Side-chain changes in a nanobody against a Beijerinckiaceae head-tail connector protein

The nanobody covered a largely hydrophobic surface of the head-tail connector protein from Beijerinckiaceae, formed by a helical face and the adjoining C-terminal tail. All structures and binding effects described here were computed, and none was measured.

Target sequence: MTDYIDLADLKAHLNIIGNDDDELLNSKISAASEWIDTWILPLDPLLPVPNPLREAVRKLAADFYEHRESSNNEATIETQFDVFILLLPYREFEF

Starting nanobody: QVQLQESGGGLVQAGGSLRLSCAKSGRTFSILIMGWFRQAPGKEREFVAAIDWSGGRTNYADSVKGRFTILRDKGMNTAYLQMNSLEPEDTAVYYCAADLFDLNTGGPQSFWGQGTQVTVSS

Folding the sequences together gives this model.
Amino acid sequence: MTDYIDLADLKAHLNIIGNDDDELLNSKISAASEWIDTWILPLDPLLPVPNPLREAVRKLAADFYEHRESSNNEATIETQFDVFILLLPYREFEF
Amino acid sequence: QVQLQESGGGLVQAGGSLRLSCAKSGRTFSILIMGWFRQAPGKEREFVAAIDWSGGRTNYADSVKGRFTILRDKGMNTAYLQMNSLEPEDTAVYYCAADLFDLNTGGPQSFWGQGTQVTVSS
Repeated sequence: MTDYIDLADLKAHLNIIGNDDDELLNSKISAASEWIDTWILPLDPLLPVPNPLREAVRKLAADFYEHRESSNNEATIETQFDVFILLLPYREFEF
Repeated sequence: QVQLQESGGGLVQAGGSLRLSCAKSGRTFSILIMGWFRQAPGKEREFVAAIDWSGGRTNYADSVKGRFTILRDKGMNTAYLQMNSLEPEDTAVYYCAADLFDLNTGGPQSFWGQGTQVTVSS
């Protein structure tokens, strides 16, 4: 299990300066990274996380954070579709 | 509501060519990836070729590289498999397969066509 981006990355993406939500933001990064891991082939742990996957986690975690009051880590359908486009190079054609 | 309509199979002599088509119908799914698998009698189904819908990146099984070309027409929601220099070993039922994204519920789902017989005689 690997977080694909760090807290500072997500805070910069969301333009968050304070630390009040740090634990929550970290939980969203972890949830997004875990969600993405269910859909892609295993990554080489010796290589940096590819930029498309970092962008996917950024988009997904931001969506999770902005919809946090709906009581779960559900992204909008539009965000999920955009994320799956970014994942395509890392998926095998599986059924 | 969603169907993968296949066409283009048949009987051909070794060295010949065929072109398979697979068209997606239905409005509630968007294509992520489309491609073909094949299954010869008594053998396991094997991957043939696939194309990523948005970027056009292609992947091929080693056994068909240089002979088969996969193409897509995004406007028609259709993939094509151009099969050249066919050999008797290419004889199989060819199945179109797709990862489609469900626009109502999210997430990818796998769909299969009905299968198209390709027979290559020597």

Residues are numbered sequentially along each chain, without an antibody scheme. At the start, binder Ser30, Leu32, Phe101 and Pro108 lay against the helical face around target Phe81 and Phe84. Binder Ile33, Phe37, Ala50 and Trp112 helped cover Phe93 and Phe95 in the target's tail. Each round modified the incumbent, the best design so far, and was compared with it.

Round 1 put methionine in place of Leu103 in CDR3, and the variant ranked higher, becoming the incumbent. Leucine had only grazed target Ile77, whereas methionine packed against both Ile77 and Phe81, although binder Phe101 lost its Ile77 contact. The longer, flexible side chain probably reached the helix more easily.

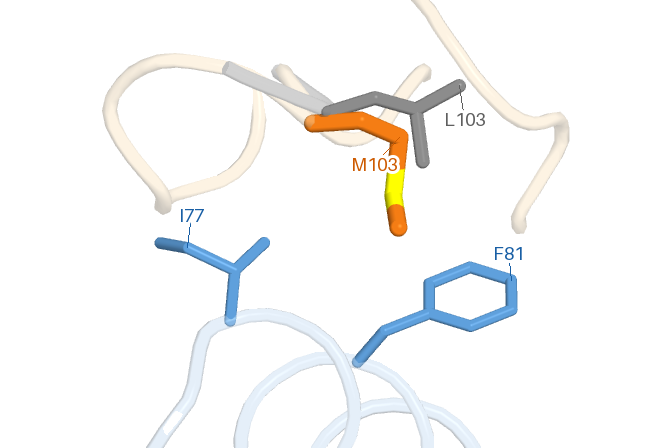
Methionine in place of Leu103 near target Ile77 and Phe81, with the old side chain gray, the new one orange and target residues blue. Only one of the repeated predictions is pictured each time, with dashes for its possible hydrogen bonds; the text goes by what most predictions agree on, which may be fewer bonds.

Round 2 combined aspartate in place of Gly35, proline in place of Arg57 and phenylalanine in place of Ala98, and ranked far lower. The original residues had made at most glancing contact with the target, and the variant could not be placed reliably. A buried charge, a constrained backbone or added bulk may have disturbed the nanobody itself.

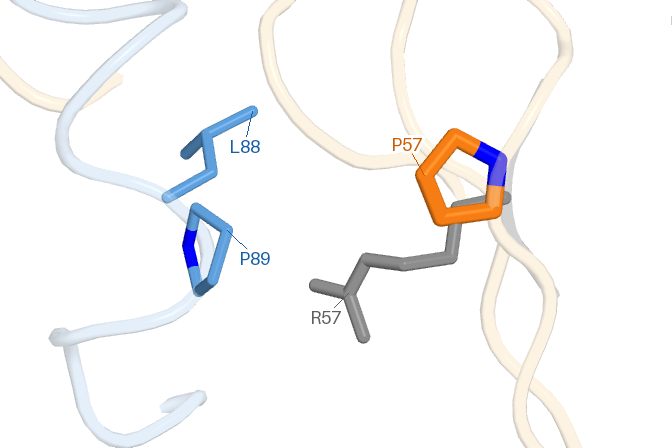
Proline in place of Arg57, overlaid on the earlier pose beside target Leu88 and Pro89.

In round 3, arginine in place of Asp52, glutamate in place of Asp99 and lysine in place of Thr105 together strengthened the modelled interaction and were kept. Position 52 in CDR2 went from brushing target Leu88 to resting on Pro89. Position 99 in CDR3 traded packing against target Phe95 for a salt bridge with Arg91, a pairing aspartate had also shown in the starting model. Position 105 stayed marginal to target Ile77. No change was tested alone.

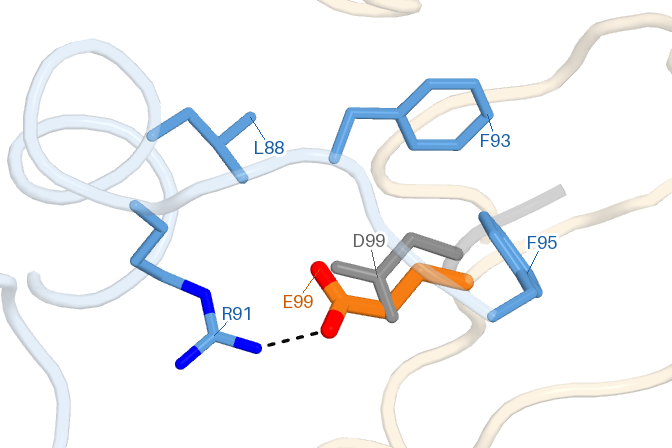
Glutamate in place of Asp99, with target Leu88, Arg91, Phe93 and Phe95.

Glutamate in place of Ser30 and leucine in place of Asn59, in round 4, were predicted to be helpful as a pair and were carried forward. Position 30 remained against target Phe81. Leu59 in CDR2 reached target Phe93, where asparagine had made no lasting contact, plausibly giving that ring a hydrophobic partner. Binder Phe37 and Phe47 lost the same ring, while Ile33 gained target Leu88 and Phe95.

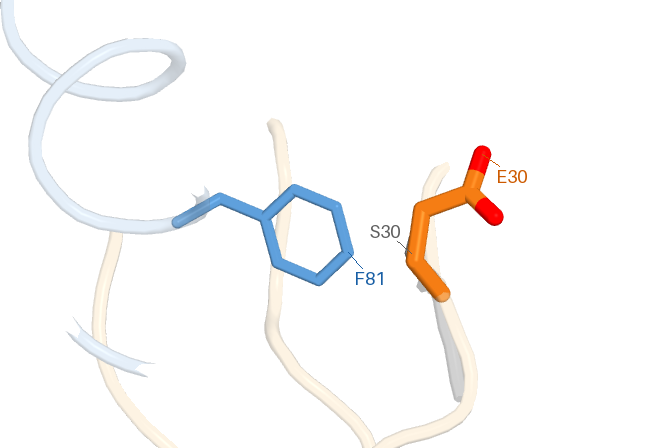
Glutamate in place of Ser30, beside target Phe81.

Round 5 tested leucine in place of Phe101, which was predicted to be very harmful. The CDR3 ring had lain across target Gln80, Phe81 and Phe84, and without it no dependable binding geometry emerged. This aromatic patch appeared to need a broad, flat partner.

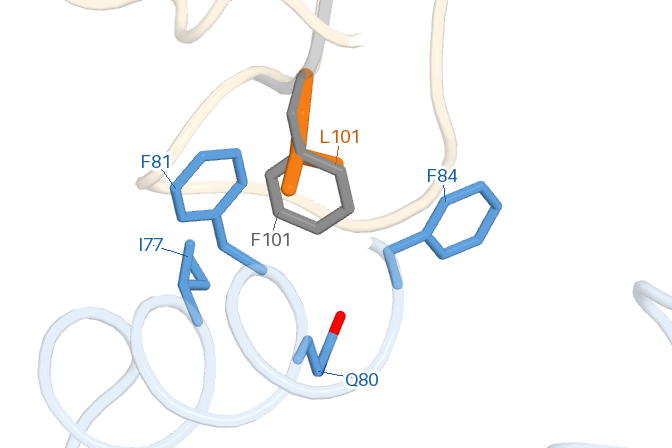
Leucine in place of Phe101, overlaid on the earlier pose with target Ile77, Gln80, Phe81 and Phe84.

With arginine in place of Met34, phenylalanine in place of Ala50 and glutamine in place of Gly107, round 6 ranked far lower. Binder Ala50 had sat against target Phe93, while Met34 and Gly107 had skimmed target Phe95 and Gln80, respectively. The variant's placement was uncertain, so crowding near the tail was only one possible cause.

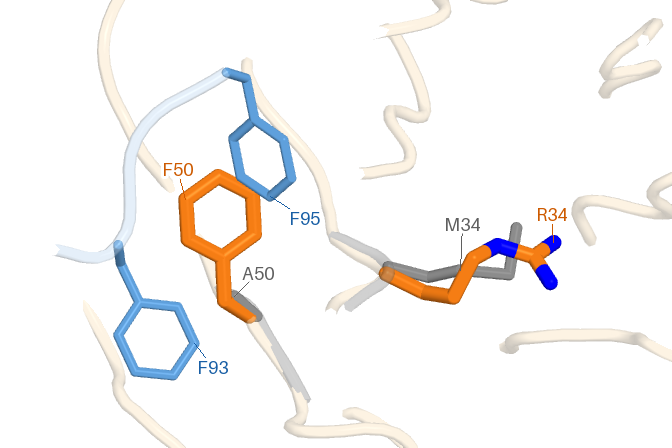
Phenylalanine in place of Ala50 and arginine in place of Met34, overlaid on the earlier pose with target Phe93 and Phe95.

Round 7 introduced phenylalanine in place of Ile33 and tryptophan in place of Asp102, and the modelled interaction became much weaker. Ile33 in CDR1 had fitted among target Leu88, Phe93 and Phe95, and binder Asp102 had hardly reached target Ile77. No convincing complex formed in the model, perhaps because one of the new rings lacked room.

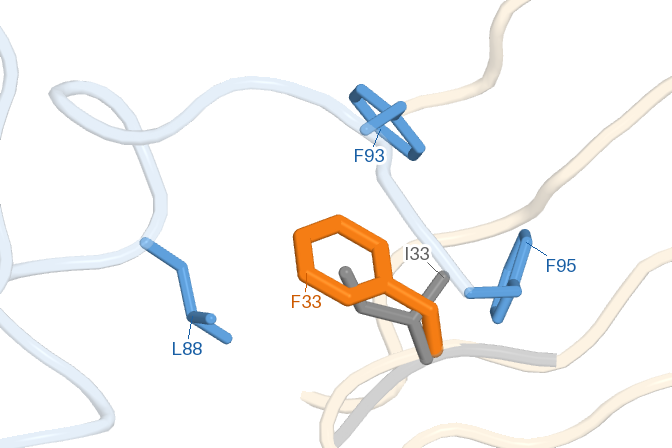
Phenylalanine in place of Ile33, overlaid on the earlier pose with target Leu88, Phe93 and Phe95.

In round 8, glutamine in place of Glu30 and tyrosine in place of Arg52 were predicted to be harmless but no better, so the incumbent stayed. Gln30 still met target Phe81, and Tyr52 kept target Leu88 but not Pro89. A new hydrogen bond from binder Ser110 to the backbone of target Glu94 may have offset binder Ile33 losing target Leu88 and Phe95.

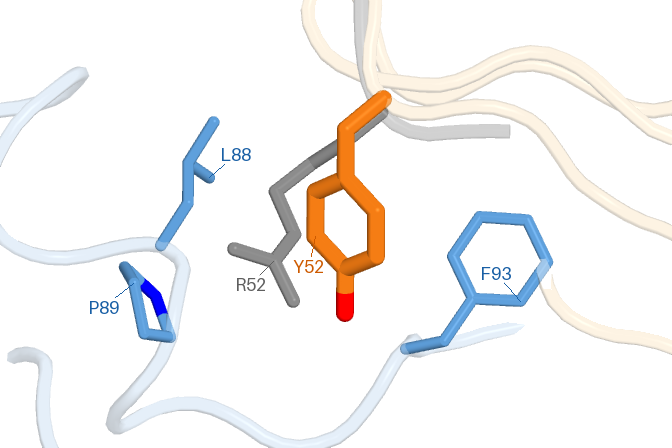
Tyrosine in place of Arg52, with target Leu88, Pro89 and Phe93.

Histidine in place of Asn104 and threonine in place of Gly106 ranked far lower in round 9. Both CDR3 positions had been peripheral, near target Ile77 and, for the glycine, Gln80. Such light contacts did not explain why the variant lacked a reliable pose, though the loop may have needed glycine's flexibility.

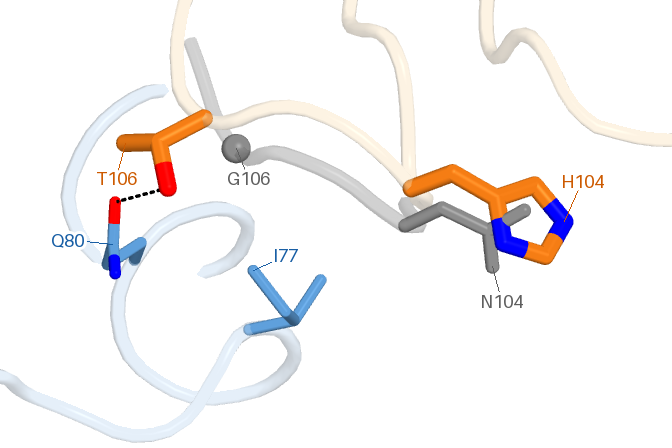
Threonine in place of Gly106 and histidine in place of Asn104, with target Ile77 and Gln80.

Round 10 placed tyrosine in place of Glu30 and weakened the modelled interaction. Both side chains lay against target Phe81, so the contacts left the decline unexplained.

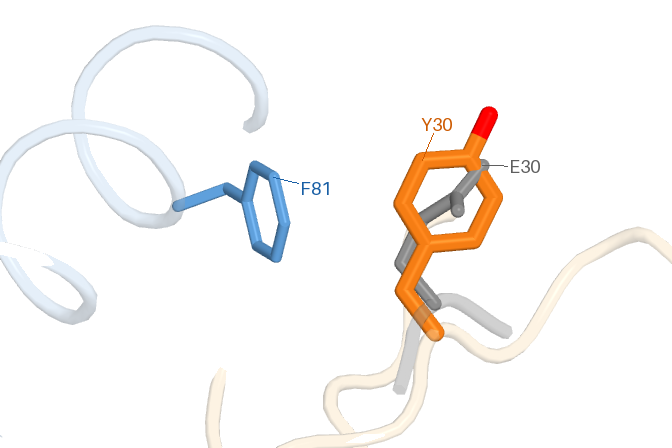
Tyrosine in place of Glu30, beside target Phe81.

Round 11 paired phenylalanine in place of Ile33 with methionine in place of Gly35, a combination predicted to be very harmful. Ile33 had contacted target Leu88, Phe93 and Phe95, with Gly35 at the edge of that last ring. As in round 7, no trustworthy pose resulted, again suggesting limited room beside the tail.

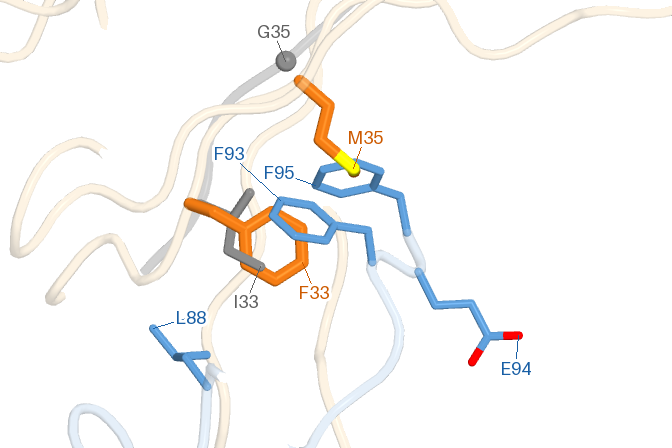
Phenylalanine in place of Ile33 and methionine in place of Gly35, overlaid on the earlier pose with target Leu88, Phe93, Glu94 and Phe95.

Threonine in place of Ile33 and alanine in place of Arg57 ranked higher in round 12, and both entered the incumbent. Thr33 retained target Phe93 and Phe95 but released Leu88. Ala57 just reached target Phe93, where arginine had made no stable contact, and binder Ala50 gained target Phe95. Binder Arg52 left target Pro89 and formed hydrogen bonds to the backbone of Leu88 and Arg91. The smaller side chains may have let this arginine approach the target's main chain.

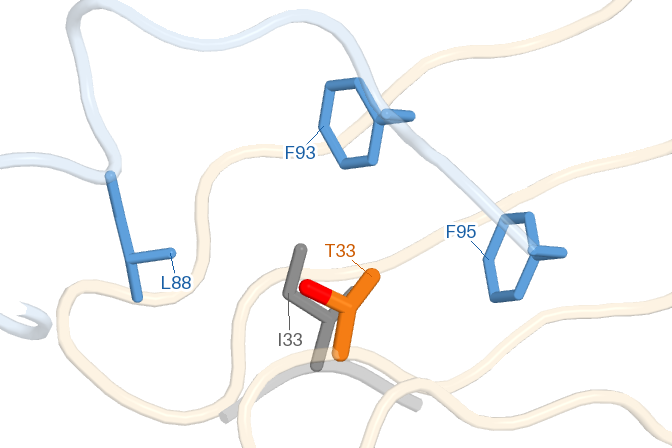
Threonine in place of Ile33, with target Leu88, Phe93 and Phe95.

Round 13, with threonine in place of Ser54, ranked about level and was not adopted. Either CDR2 residue rested against target Ile85, and the extra methyl group brought no evident benefit. Binder Leu32 lost contact with target Phe81.

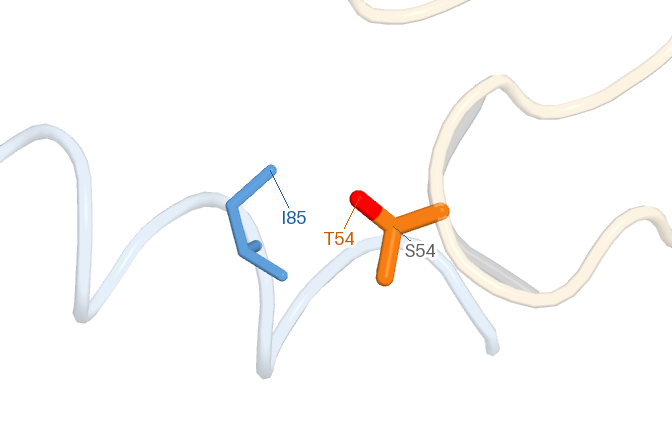
Threonine in place of Ser54, beside target Ile85.

In round 14, leucine in place of Ile51, arginine in place of Gly107 and phenylalanine in place of Ser110 made the modelled interaction much weaker. Position 51 still grazed target Phe93, 110 still met Phe95, and 107 lost its faint contact with Gln80. Binder Ala50 lost target Phe95, and Arg52 lost a backbone hydrogen bond to target Glu92. A poorer fit to the tail seemingly outweighed relief of the like-charge approach between binder Glu99 and target Glu94.

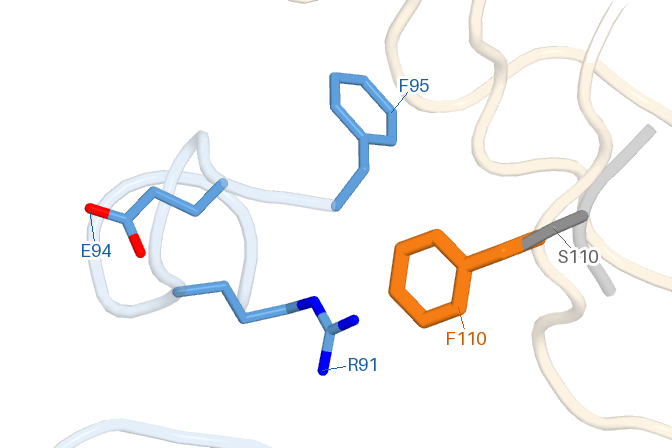
Phenylalanine in place of Ser110, with target Arg91, Glu94 and Phe95.

Round 15 tried isoleucine in place of Ala50 with tyrosine in place of Phe101, and ranked far lower. Tyr101 preserved the ring's packing and added a hydrogen bond to target Gln80. Ile50, however, kept target Phe93 but lost Phe95, and binder Arg52 lost its bonds to the backbone of target Arg91 and Glu92. Bulk at position 50 may have shifted the tail, at a cost that new contacts from binder Glu99 and Ser110 did not recover.

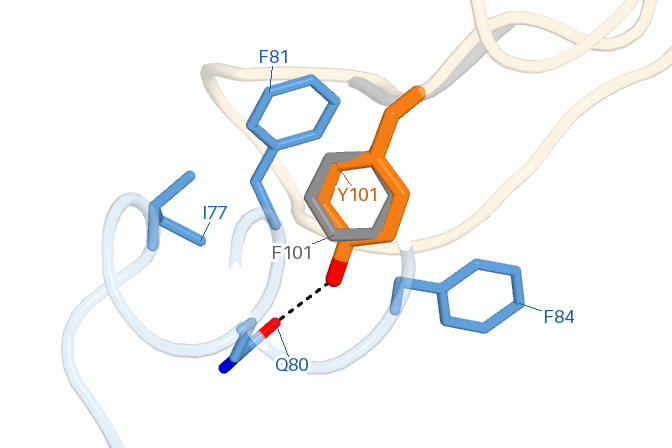
Tyrosine in place of Phe101, with target Ile77, Gln80, Phe81 and Phe84.

Leucine in place of both Ala57 and Phe101, in round 16, was predicted to be very harmful. Position 57 remained marginal to target Phe93. Leu101 held target Phe81 and Phe84 but missed Gln80, and binder Arg52 lost its bond to target Glu92. Given round 5, removal of the ring was the likelier cause.

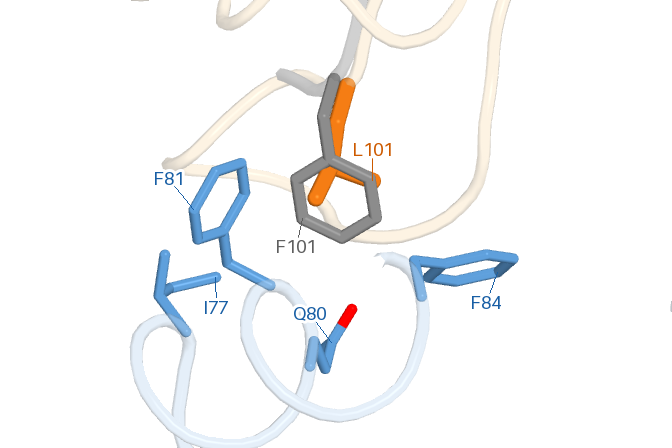
Leucine in place of Phe101, with target Ile77, Gln80, Phe81 and Phe84.

Round 17 combined leucine in place of Glu30, methionine in place of Ala50 and leucine in place of Ser110, and the modelled interaction weakened sharply. Positions 30 and 110 kept target Phe81 and Phe95, respectively. Binder Met50 and Thr33 lost target Phe95, and Arg52 lost the same backbone bonds as in round 15, again suggesting crowding at position 50.

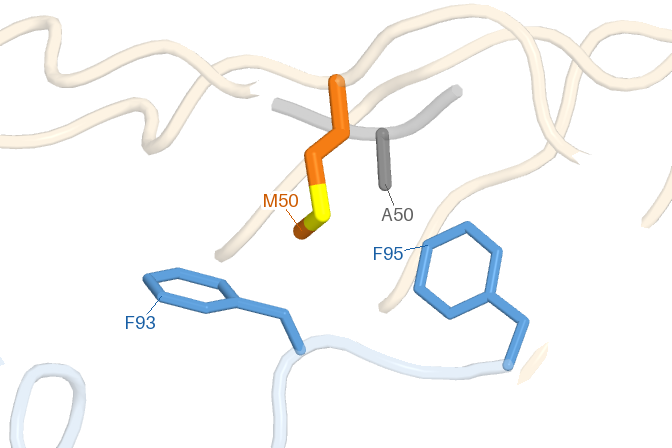
Methionine in place of Ala50, with target Phe93 and Phe95.

The best design was that of round 12, which ranked far higher than the start and had a confidently predicted interface. It carried Glu30, Thr33, Arg52, Ala57, Leu59, Glu99, Met103 and Lys105.

Final nanobody: QVQLQESGGGLVQAGGSLRLSCAKSGRTFEILTMGWFRQAPGKEREFVAAIRWSGGATLYADSVKGRFTILRDKGMNTAYLQMNSLEPEDTAVYYCAAELFDMNKGGPQSFWGQGTQVTVSS

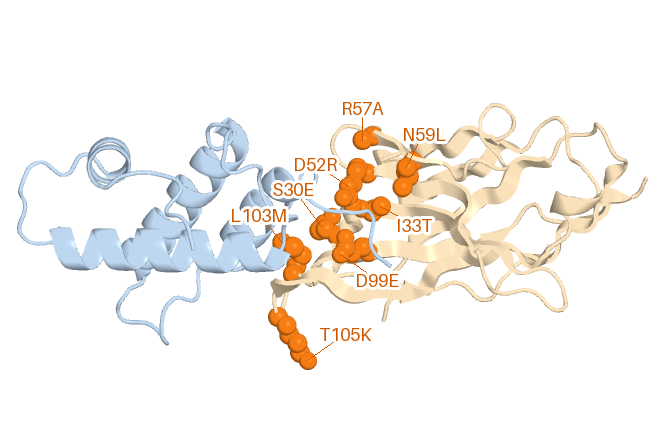
The final complex, with the target pale blue, the binder pale orange and side chains that differ from the start as orange spheres.

On the helical face, the predictions favored hydrophobic cover: phenylalanine at binder position 101 across target Gln80, Phe81 and Phe84, supported by a flexible methionine at 103 and by binder Leu32 and Pro108. Around target Phe93 and Phe95, they favored small binder residues at 33 and 50, bordered by Leu59, Phe37 and Trp112. Polar anchoring came from binder Arg52, bonded to the target backbone, and binder Glu99, paired with target Arg91. Of the retained changes, only Met103 was tested alone.

The predictions argued directly against leucine at binder position 101 and tyrosine at 30. They also disfavored added bulk at 33, 50 and 110 and replacement of glycines 35, 106 and 107, although that evidence came entirely from combined changes.